The starting design is a 123-residue nanobody modelled against a helical face of the transcriptional regulator SlyA from Actinomycetes.

Target sequence: MNDTTWLSSTQQRTWRRWLRLNALLPAALHRGLQSDAGLSLPDFDVLVVLTDSPDARVRVAELARGLHWERSRVSHHIARMERRGLVAREDCAEDGRGAWVMLTAQGRTAIEQAAPAHVQTVRRLVFEALTPDEVDVLDTVIEKVLARLEEAGPPA

Starting nanobody: QVQLVETGGGLVQAGGSLRLSCAASGSTFSTFIMGWFRQAPGKEREFVATIGTDGVVTYYADSVKGRFTISRDNGKNMVYLQMHSLKPEDTAIYYCAAIRLTSGGGFYLKYYWGQGTQVTVSS

Backbone model:
Amino acid sequence: MNDTTWLSSTQQRTWRRWLRLNALLPAALHRGLQSDAGLSLPDFDVLVVLTDSPDARVRVAELARGLHWERSRVSHHIARMERRGLVAREDCAEDGRGAWVMLTAQGRTAIEQAAPAHVQTVRRLVFEALTPDEVDVLDTVIEKVLARLEEAGPPA
Amino acid sequence: QVQLVETGGGLVQAGGSLRLSCAASGSTFSTFIMGWFRQAPGKEREFVATIGTDGVVTYYADSVKGRFTISRDNGKNMVYLQMHSLKPEDTAIYYCAAIRLTSGGGFYLKYYWGQGTQVTVSS
Repeated sequence: MNDTTWLSSTQQRTWRRWLRLNALLPAALHRGLQSDAGLSLPDFDVLVVLTDSPDARVRVAELARGLHWERSRVSHHIARMERRGLVAREDCAEDGRGAWVMLTAQGRTAIEQAAPAHVQTVRRLVFEALTPDEVDVLDTVIEKVLARLEEAGPPA
Repeated sequence: QVQLVETGGGLVQAGGSLRLSCAASGSTFSTFIMGWFRQAPGKEREFVATIGTDGVVTYYADSVKGRFTISRDNGKNMVYLQMHSLKPEDTAIYYCAAIRLTSGGGFYLKYYWGQGTQVTVSS
């Protein structure tokens, strides 16, 4: 029988907790955004991309690429956000790249209200329970894992 | 791509007032959330106040609510912190910050800092 190395008992427990953390933390952040700002996580992601873009506008195609969404999903979601006044679309399809999506004043106010509350949620859920030494160790652990992932390259 | 220069710090008696100013250079001032942070000796830099790009959304640390007011003038590329009822525990270096919401595989904040201005409140 070939010697196949499994995870140790401690490694298996840590890995299971890591996977559970990756599932539960985004769900809690989403609930916080809904409660504090009335935004879904997809709303928040769109608004952040827009604030990070020149002139607070982006082509639909570029937005889809940045979010890793299909173009039809972007168009549908943007339509819902537009009805809520968070974004606006400018029809400009002659160059084949699709319409512009622009951040509105209401959308900018929404993201500016949501971001501080979102940061406070991260502080409360993750960092408030940790000592400074634990934060330092965690940072080192994450850095080591990220370095290994960067050596391996992006997934196929 | 923004430089920030704070002025208005100094020595003041407890109960007194000061107004800090921050002059920003760069063509994109109106796209930044602006803020004031402070750092007392031996302590970490802490949040004091922020103001949104158009001046509508403001936040204050609990320790300064009712005593400090943040404001901005996008026409002059200025942000201000009006401080009243100053206490010895307000003694710190005060830093102006420009804050950009950034998408780079996830949400995070990018900060641009000024050099700081010393505020000393004597009892």

Residues are numbered sequentially along each chain, not by an antibody scheme. The nanobody's CDR3 lays F107 across target F44, V48, A115, H118 and V119, while its T102 and S103 meet target D52. From CDR2, T53 hydrogen-bonds to target E112 and Y59 lies against target P116. CDR1 contributes I33, also beside target E112.

All structures and effects on binding here are a model's predictions, not measurements. Each candidate is compared with the parent, the best design so far.

Problem: What does T102K do in CDR3?

Solution: It is predicted to be beneficial. Threonine only rests against target D52, whereas lysine keeps that contact and adds a salt bridge, the likely source of the gain. Binder Y59 also picks up target Q120. This candidate becomes the parent.

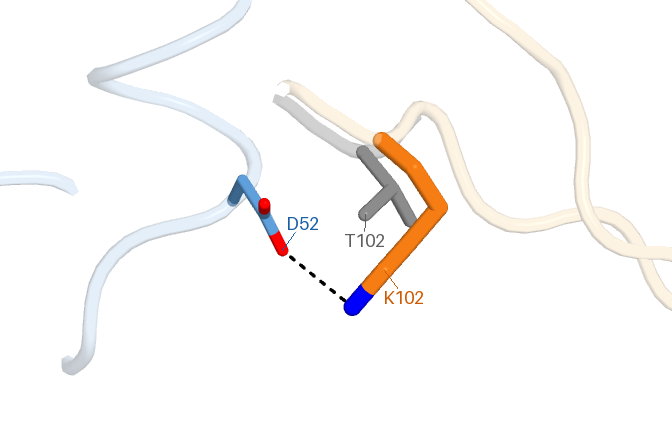
T102K beside target D52, with the old side chain in gray, the new one in orange and the target in blue. Dashes in these pictures mark polar contacts in a single prediction; the text follows the consensus of the predictions, so the two can differ.

Problem: How does Y59R fare in CDR2?

Solution: The calculation finds it neutral. Tyrosine covers target P116, A117 and Q120, and arginine keeps only P116. Binder L101 gains contact with target T51, which may offset the loss. The parent keeps Y59.

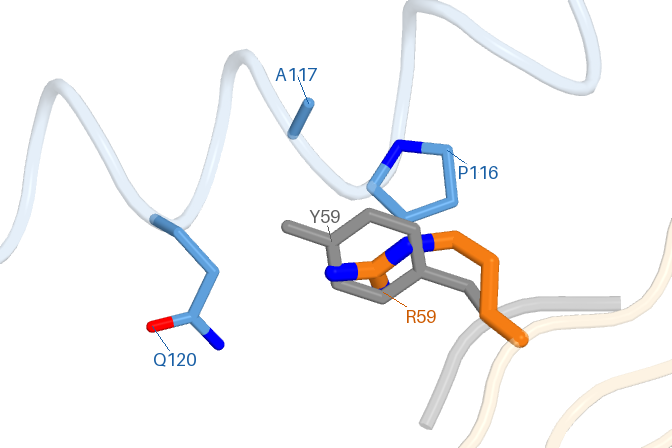
Y59R with target P116, A117 and Q120.

Problem: Does F32Y, in CDR1, make a difference?

Solution: The candidate ranks level with the parent. Neither ring makes a lasting contact with the target, so the added hydroxyl presumably has nothing to bind. The mutation is not kept.

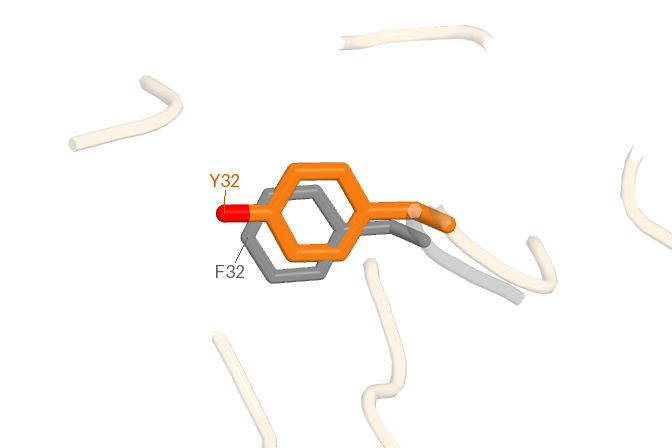
F32Y, with no target residue near enough to draw.

Problem: What follows from T53Y in CDR2?

Solution: It is strongly disfavored by the calculation. Tyrosine reaches target T51 and R108 and keeps the backbone hydrogen bond to target E112, but loses threonine's side-chain bond to it. The pose shifts: binder R100 gains a salt bridge with target D52, while binder I33 leaves E112 and S103 loses target V49 and its backbone bond to D52. The ring may be too large to fit without moving the nanobody.

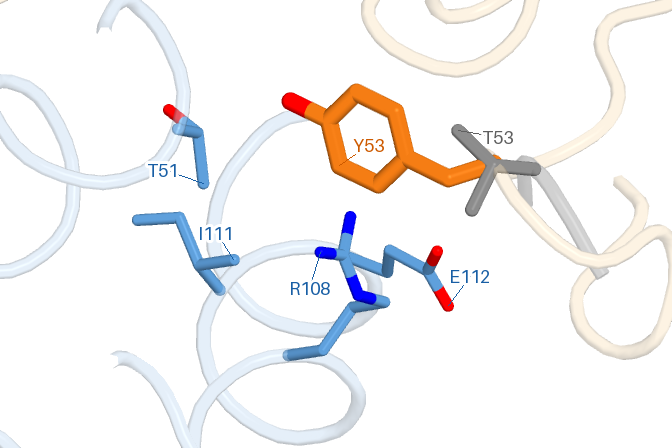
T53Y with target T51, R108, I111 and E112.

Problem: And L101Y, in CDR3?

Solution: It is predicted to be neutral. The ring extends leucine's contact with target A115 to I111 and E112. However, binder Y59 loses target A117 and Q120, and binder S103 loses a hydrogen bond to target D52. Gains and losses appear to cancel, and L101 stays.

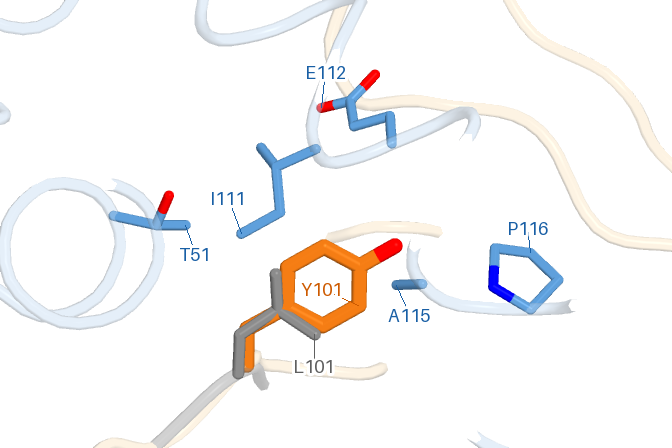
L101Y with target T51, I111, E112, A115 and P116.

Problem: What is the effect of T53H?

Solution: This candidate ranks higher. Histidine preserves both backbone and side-chain hydrogen bonding to target E112 and adds contact with target R108. Its smaller, polar ring seems to offer extra surface without the disruption seen with tyrosine. The parent is now T53H/T102K.

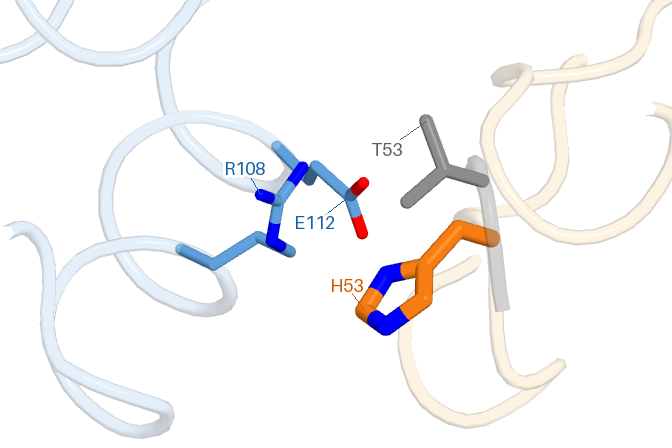
T53H with target R108 and E112.

Problem: How does Y59W compare with this parent?

Solution: It is inferior by the score. Tryptophan still lies against target P116 and A117 but misses Q120. The binder's framework residue F47 also loses Q120, and its S103 loses target V48. The broader ring may disturb how the nanobody sits.

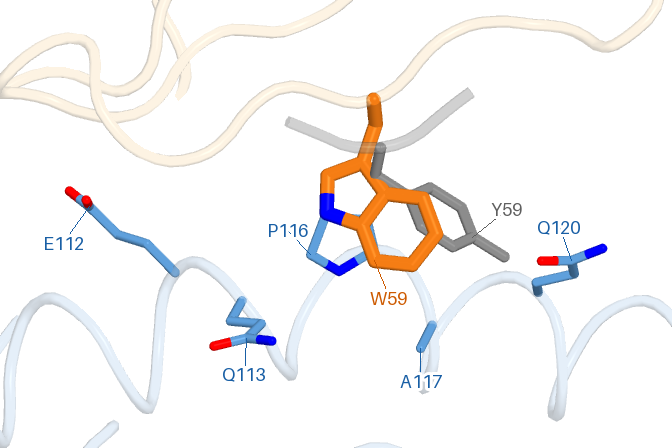
Y59W with target E112, Q113, P116, A117 and Q120.

Problem: What happens with K102H?

Solution: It is predicted to diminish binding. Histidine still touches target D52, but a hydrogen bond replaces the salt bridge. Since histidine is mostly uncharged at neutral pH, this suggests that lysine's charge matters. K102 stays.

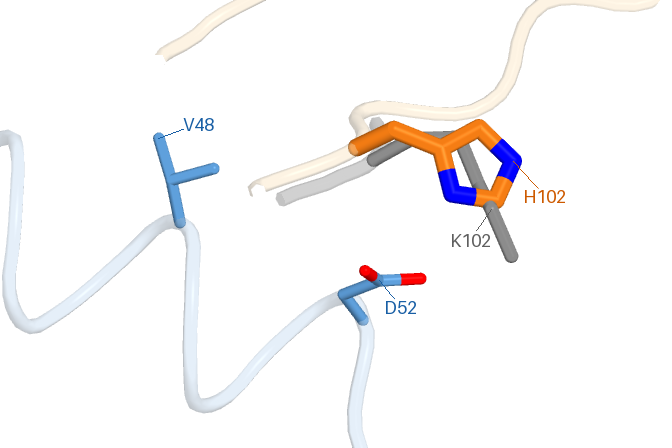
K102H with target V48 and D52.

Problem: What about the neighboring CDR3 mutation, S103Q?

Solution: The candidate ranks far lower. Serine nestles against target V48 and V49 and hydrogen-bonds to target D52 through backbone and side chain. Glutamine loses those bonds and only grazes target D45 and V48. Binder Y59 gains a hydrogen bond to the backbone of target Q113 but leaves A117 and Q120, and binder F47 leaves Q120 too. The site probably has room only for a small residue.

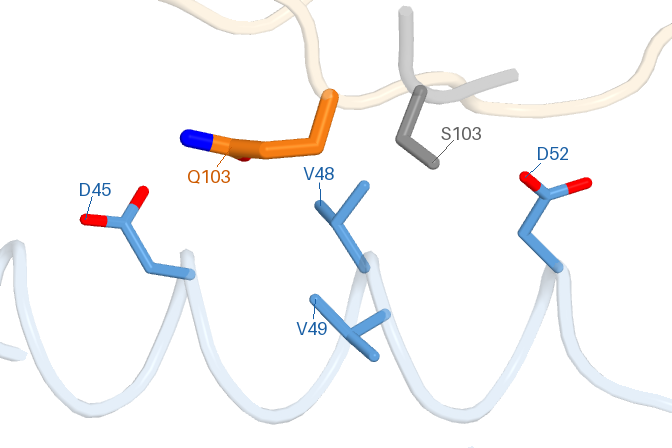
S103Q with target D45, V48, V49 and D52.

Problem: Where does Y59E rank?

Solution: Far below the parent. Of tyrosine's partners on the target, glutamate retains only P116. Binder F47 loses target Q120, and binder S103 loses target V48. Arginine also keeps only P116 yet is neutral, so the negative charge, on a target face that already carries E112, may be part of the cost.

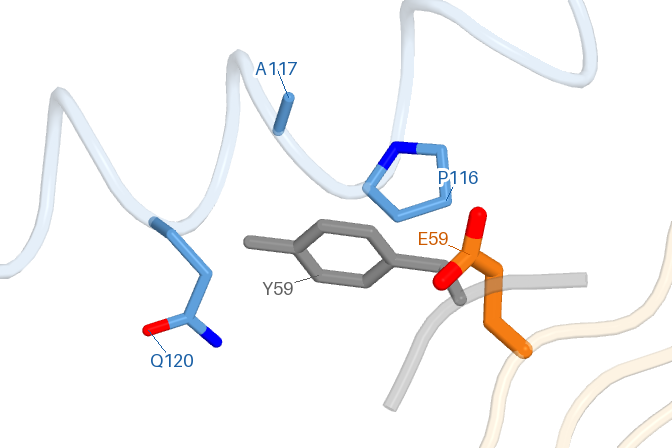
Y59E with target P116, A117 and Q120.

Problem: What does the calculation make of K102M?

Solution: It strongly disfavors the mutation. Methionine is about as long as lysine and still touches target D52, but offers neither a salt bridge nor histidine's hydrogen bond. Binder R100 forms a salt bridge with D52 instead, without rescuing the candidate. Position 102 appears to need polarity, preferably a positive charge.

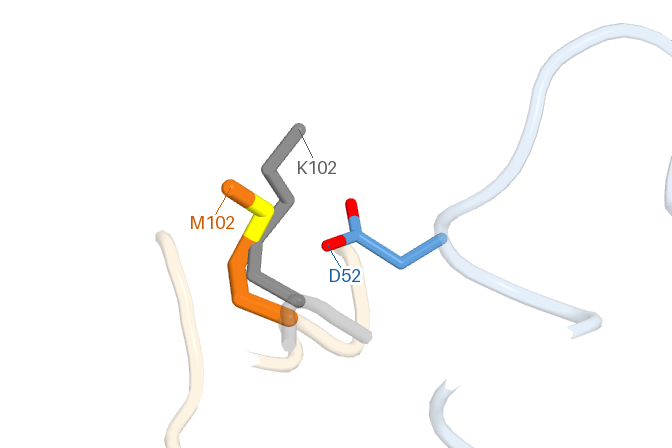
K102M with target D52.

Problem: How does H53K play out in CDR2?

Solution: It is predicted to be highly deleterious. Despite its charge, lysine forms no salt bridge with target E112. Only the backbone hydrogen bond survives, and contact with target R108 goes. Binder V57 gains target T109, but binder F47 and Y59 both lose target Q120. Like tyrosine, lysine lacks the side-chain bond to E112 that threonine and histidine share, which suggests that this bond matters.

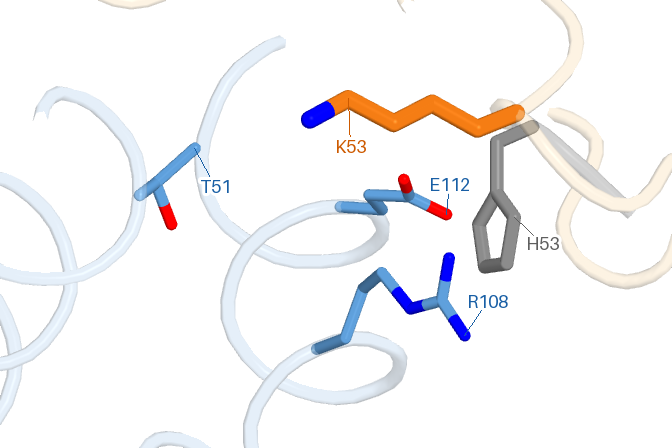
H53K with target T51, R108 and E112.

Problem: What comes of F107R in CDR3?

Solution: The candidate is far inferior by the score. Phenylalanine fills a largely hydrophobic patch formed by target F44, V48, A115, H118 and V119. Arginine keeps only F44 of these and forms a salt bridge with target D45. Binder S103 gains packing against target D52, while binder Y59 loses target Q120. The new charge pair apparently cannot repay the lost nonpolar contact.

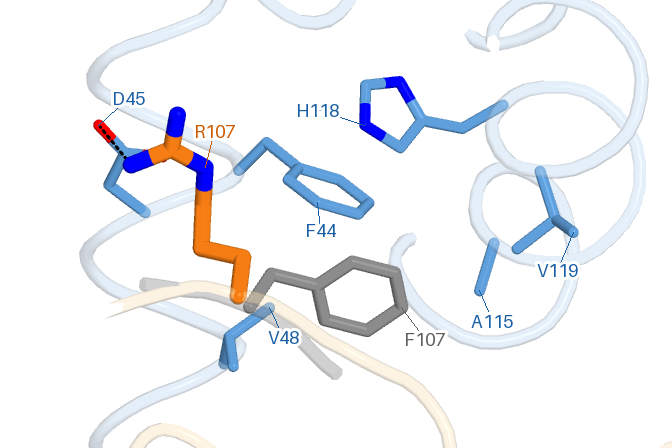
F107R with target F44, D45, V48, A115, H118 and V119.

Problem: What does Y59M do?

Solution: It ranks lower than the parent. Methionine maintains contact with target P116 and A117 but not Q120. Losing Q120 cannot be the whole explanation, since arginine loses it at no clear cost. The contacts do not fully account for the order of variants here.

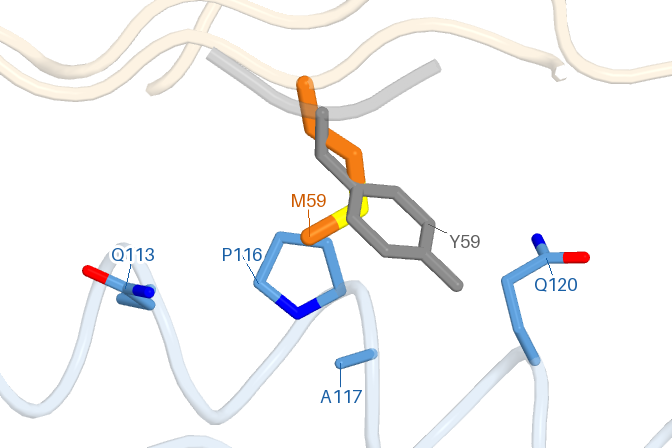
Y59M with target Q113, P116, A117 and Q120.

Problem: How is G52P, in the binder's CDR2, judged?

Solution: It is predicted to diminish binding sharply. Glycine and proline both merely brush target E112, and binder D54 moves away from E112, which should ease repulsion. The contacts therefore do not explain the result. Proline's rigid backbone may strain the loop that presents H53.

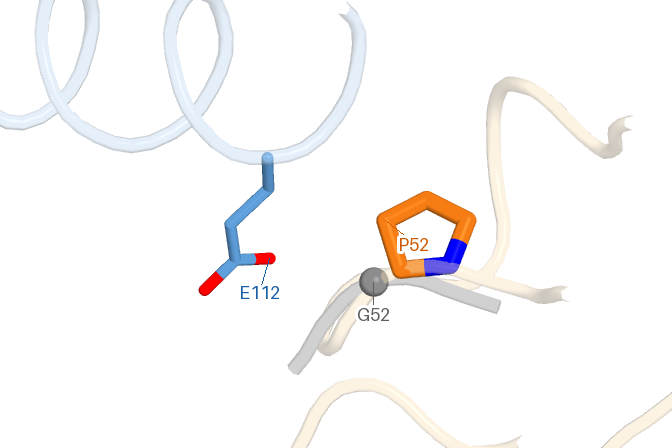
G52P with target E112.

Problem: What is the outcome of L109E in CDR3?

Solution: The calculation disfavors it. Glutamate touches target V119 as leucine does, but places a charge against a hydrophobic side chain, probably a poor match. Binder S103 also loses a hydrogen bond to target D52. The parent is unchanged.

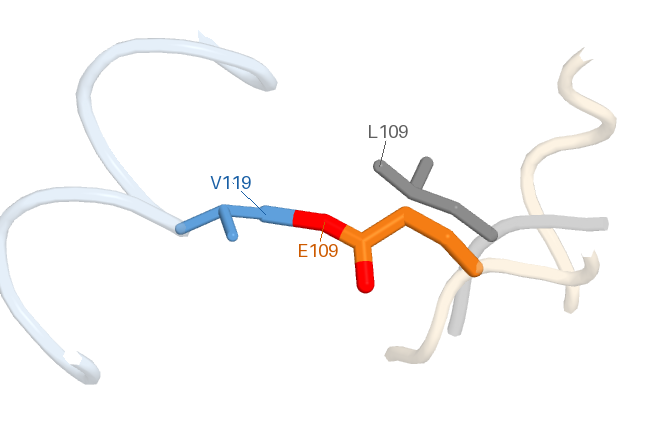
L109E with target V119.

The best design overall is T53H/T102K. It ranks far above the start, and its predicted interface is moderately confident.

Final nanobody: QVQLVETGGGLVQAGGSLRLSCAASGSTFSTFIMGWFRQAPGKEREFVATIGHDGVVTYYADSVKGRFTISRDNGKNMVYLQMHSLKPEDTAIYYCAAIRLKSGGGFYLKYYWGQGTQVTVSS

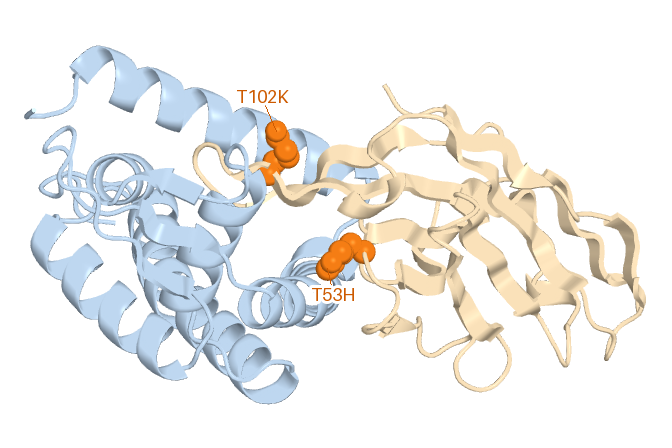
The final complex, with the target in pale blue, the nanobody in pale orange and the side chains changed by T53H/T102K as orange spheres.

Against this target, the predictions favor hydrophobic packing flanked by polar contacts to its acidic D52 and E112. At target D52, they favor a positive charge at binder position 102 and a small hydrogen-bonding serine at 103. At target E112, they favor a compact hydrogen-bonding side chain at 53, with histidine also reaching target R108. The target patch around F44, V48 and V119 suits an aromatic ring at binder position 107 and a nonpolar residue at 109. Nothing tried surpasses tyrosine at 59, over target P116, A117 and Q120, although arginine ties with it. Positions 32 and 101 tolerate tyrosine without gain.

The predictions argue against long or bulky side chains at binder positions 53 and 103, uncharged ones at 102, proline at 52, and tryptophan, methionine or especially glutamate at 59. They also disfavor the charged residues tried at 107 and 109, even when a new salt bridge comes with the loss of hydrophobic contact.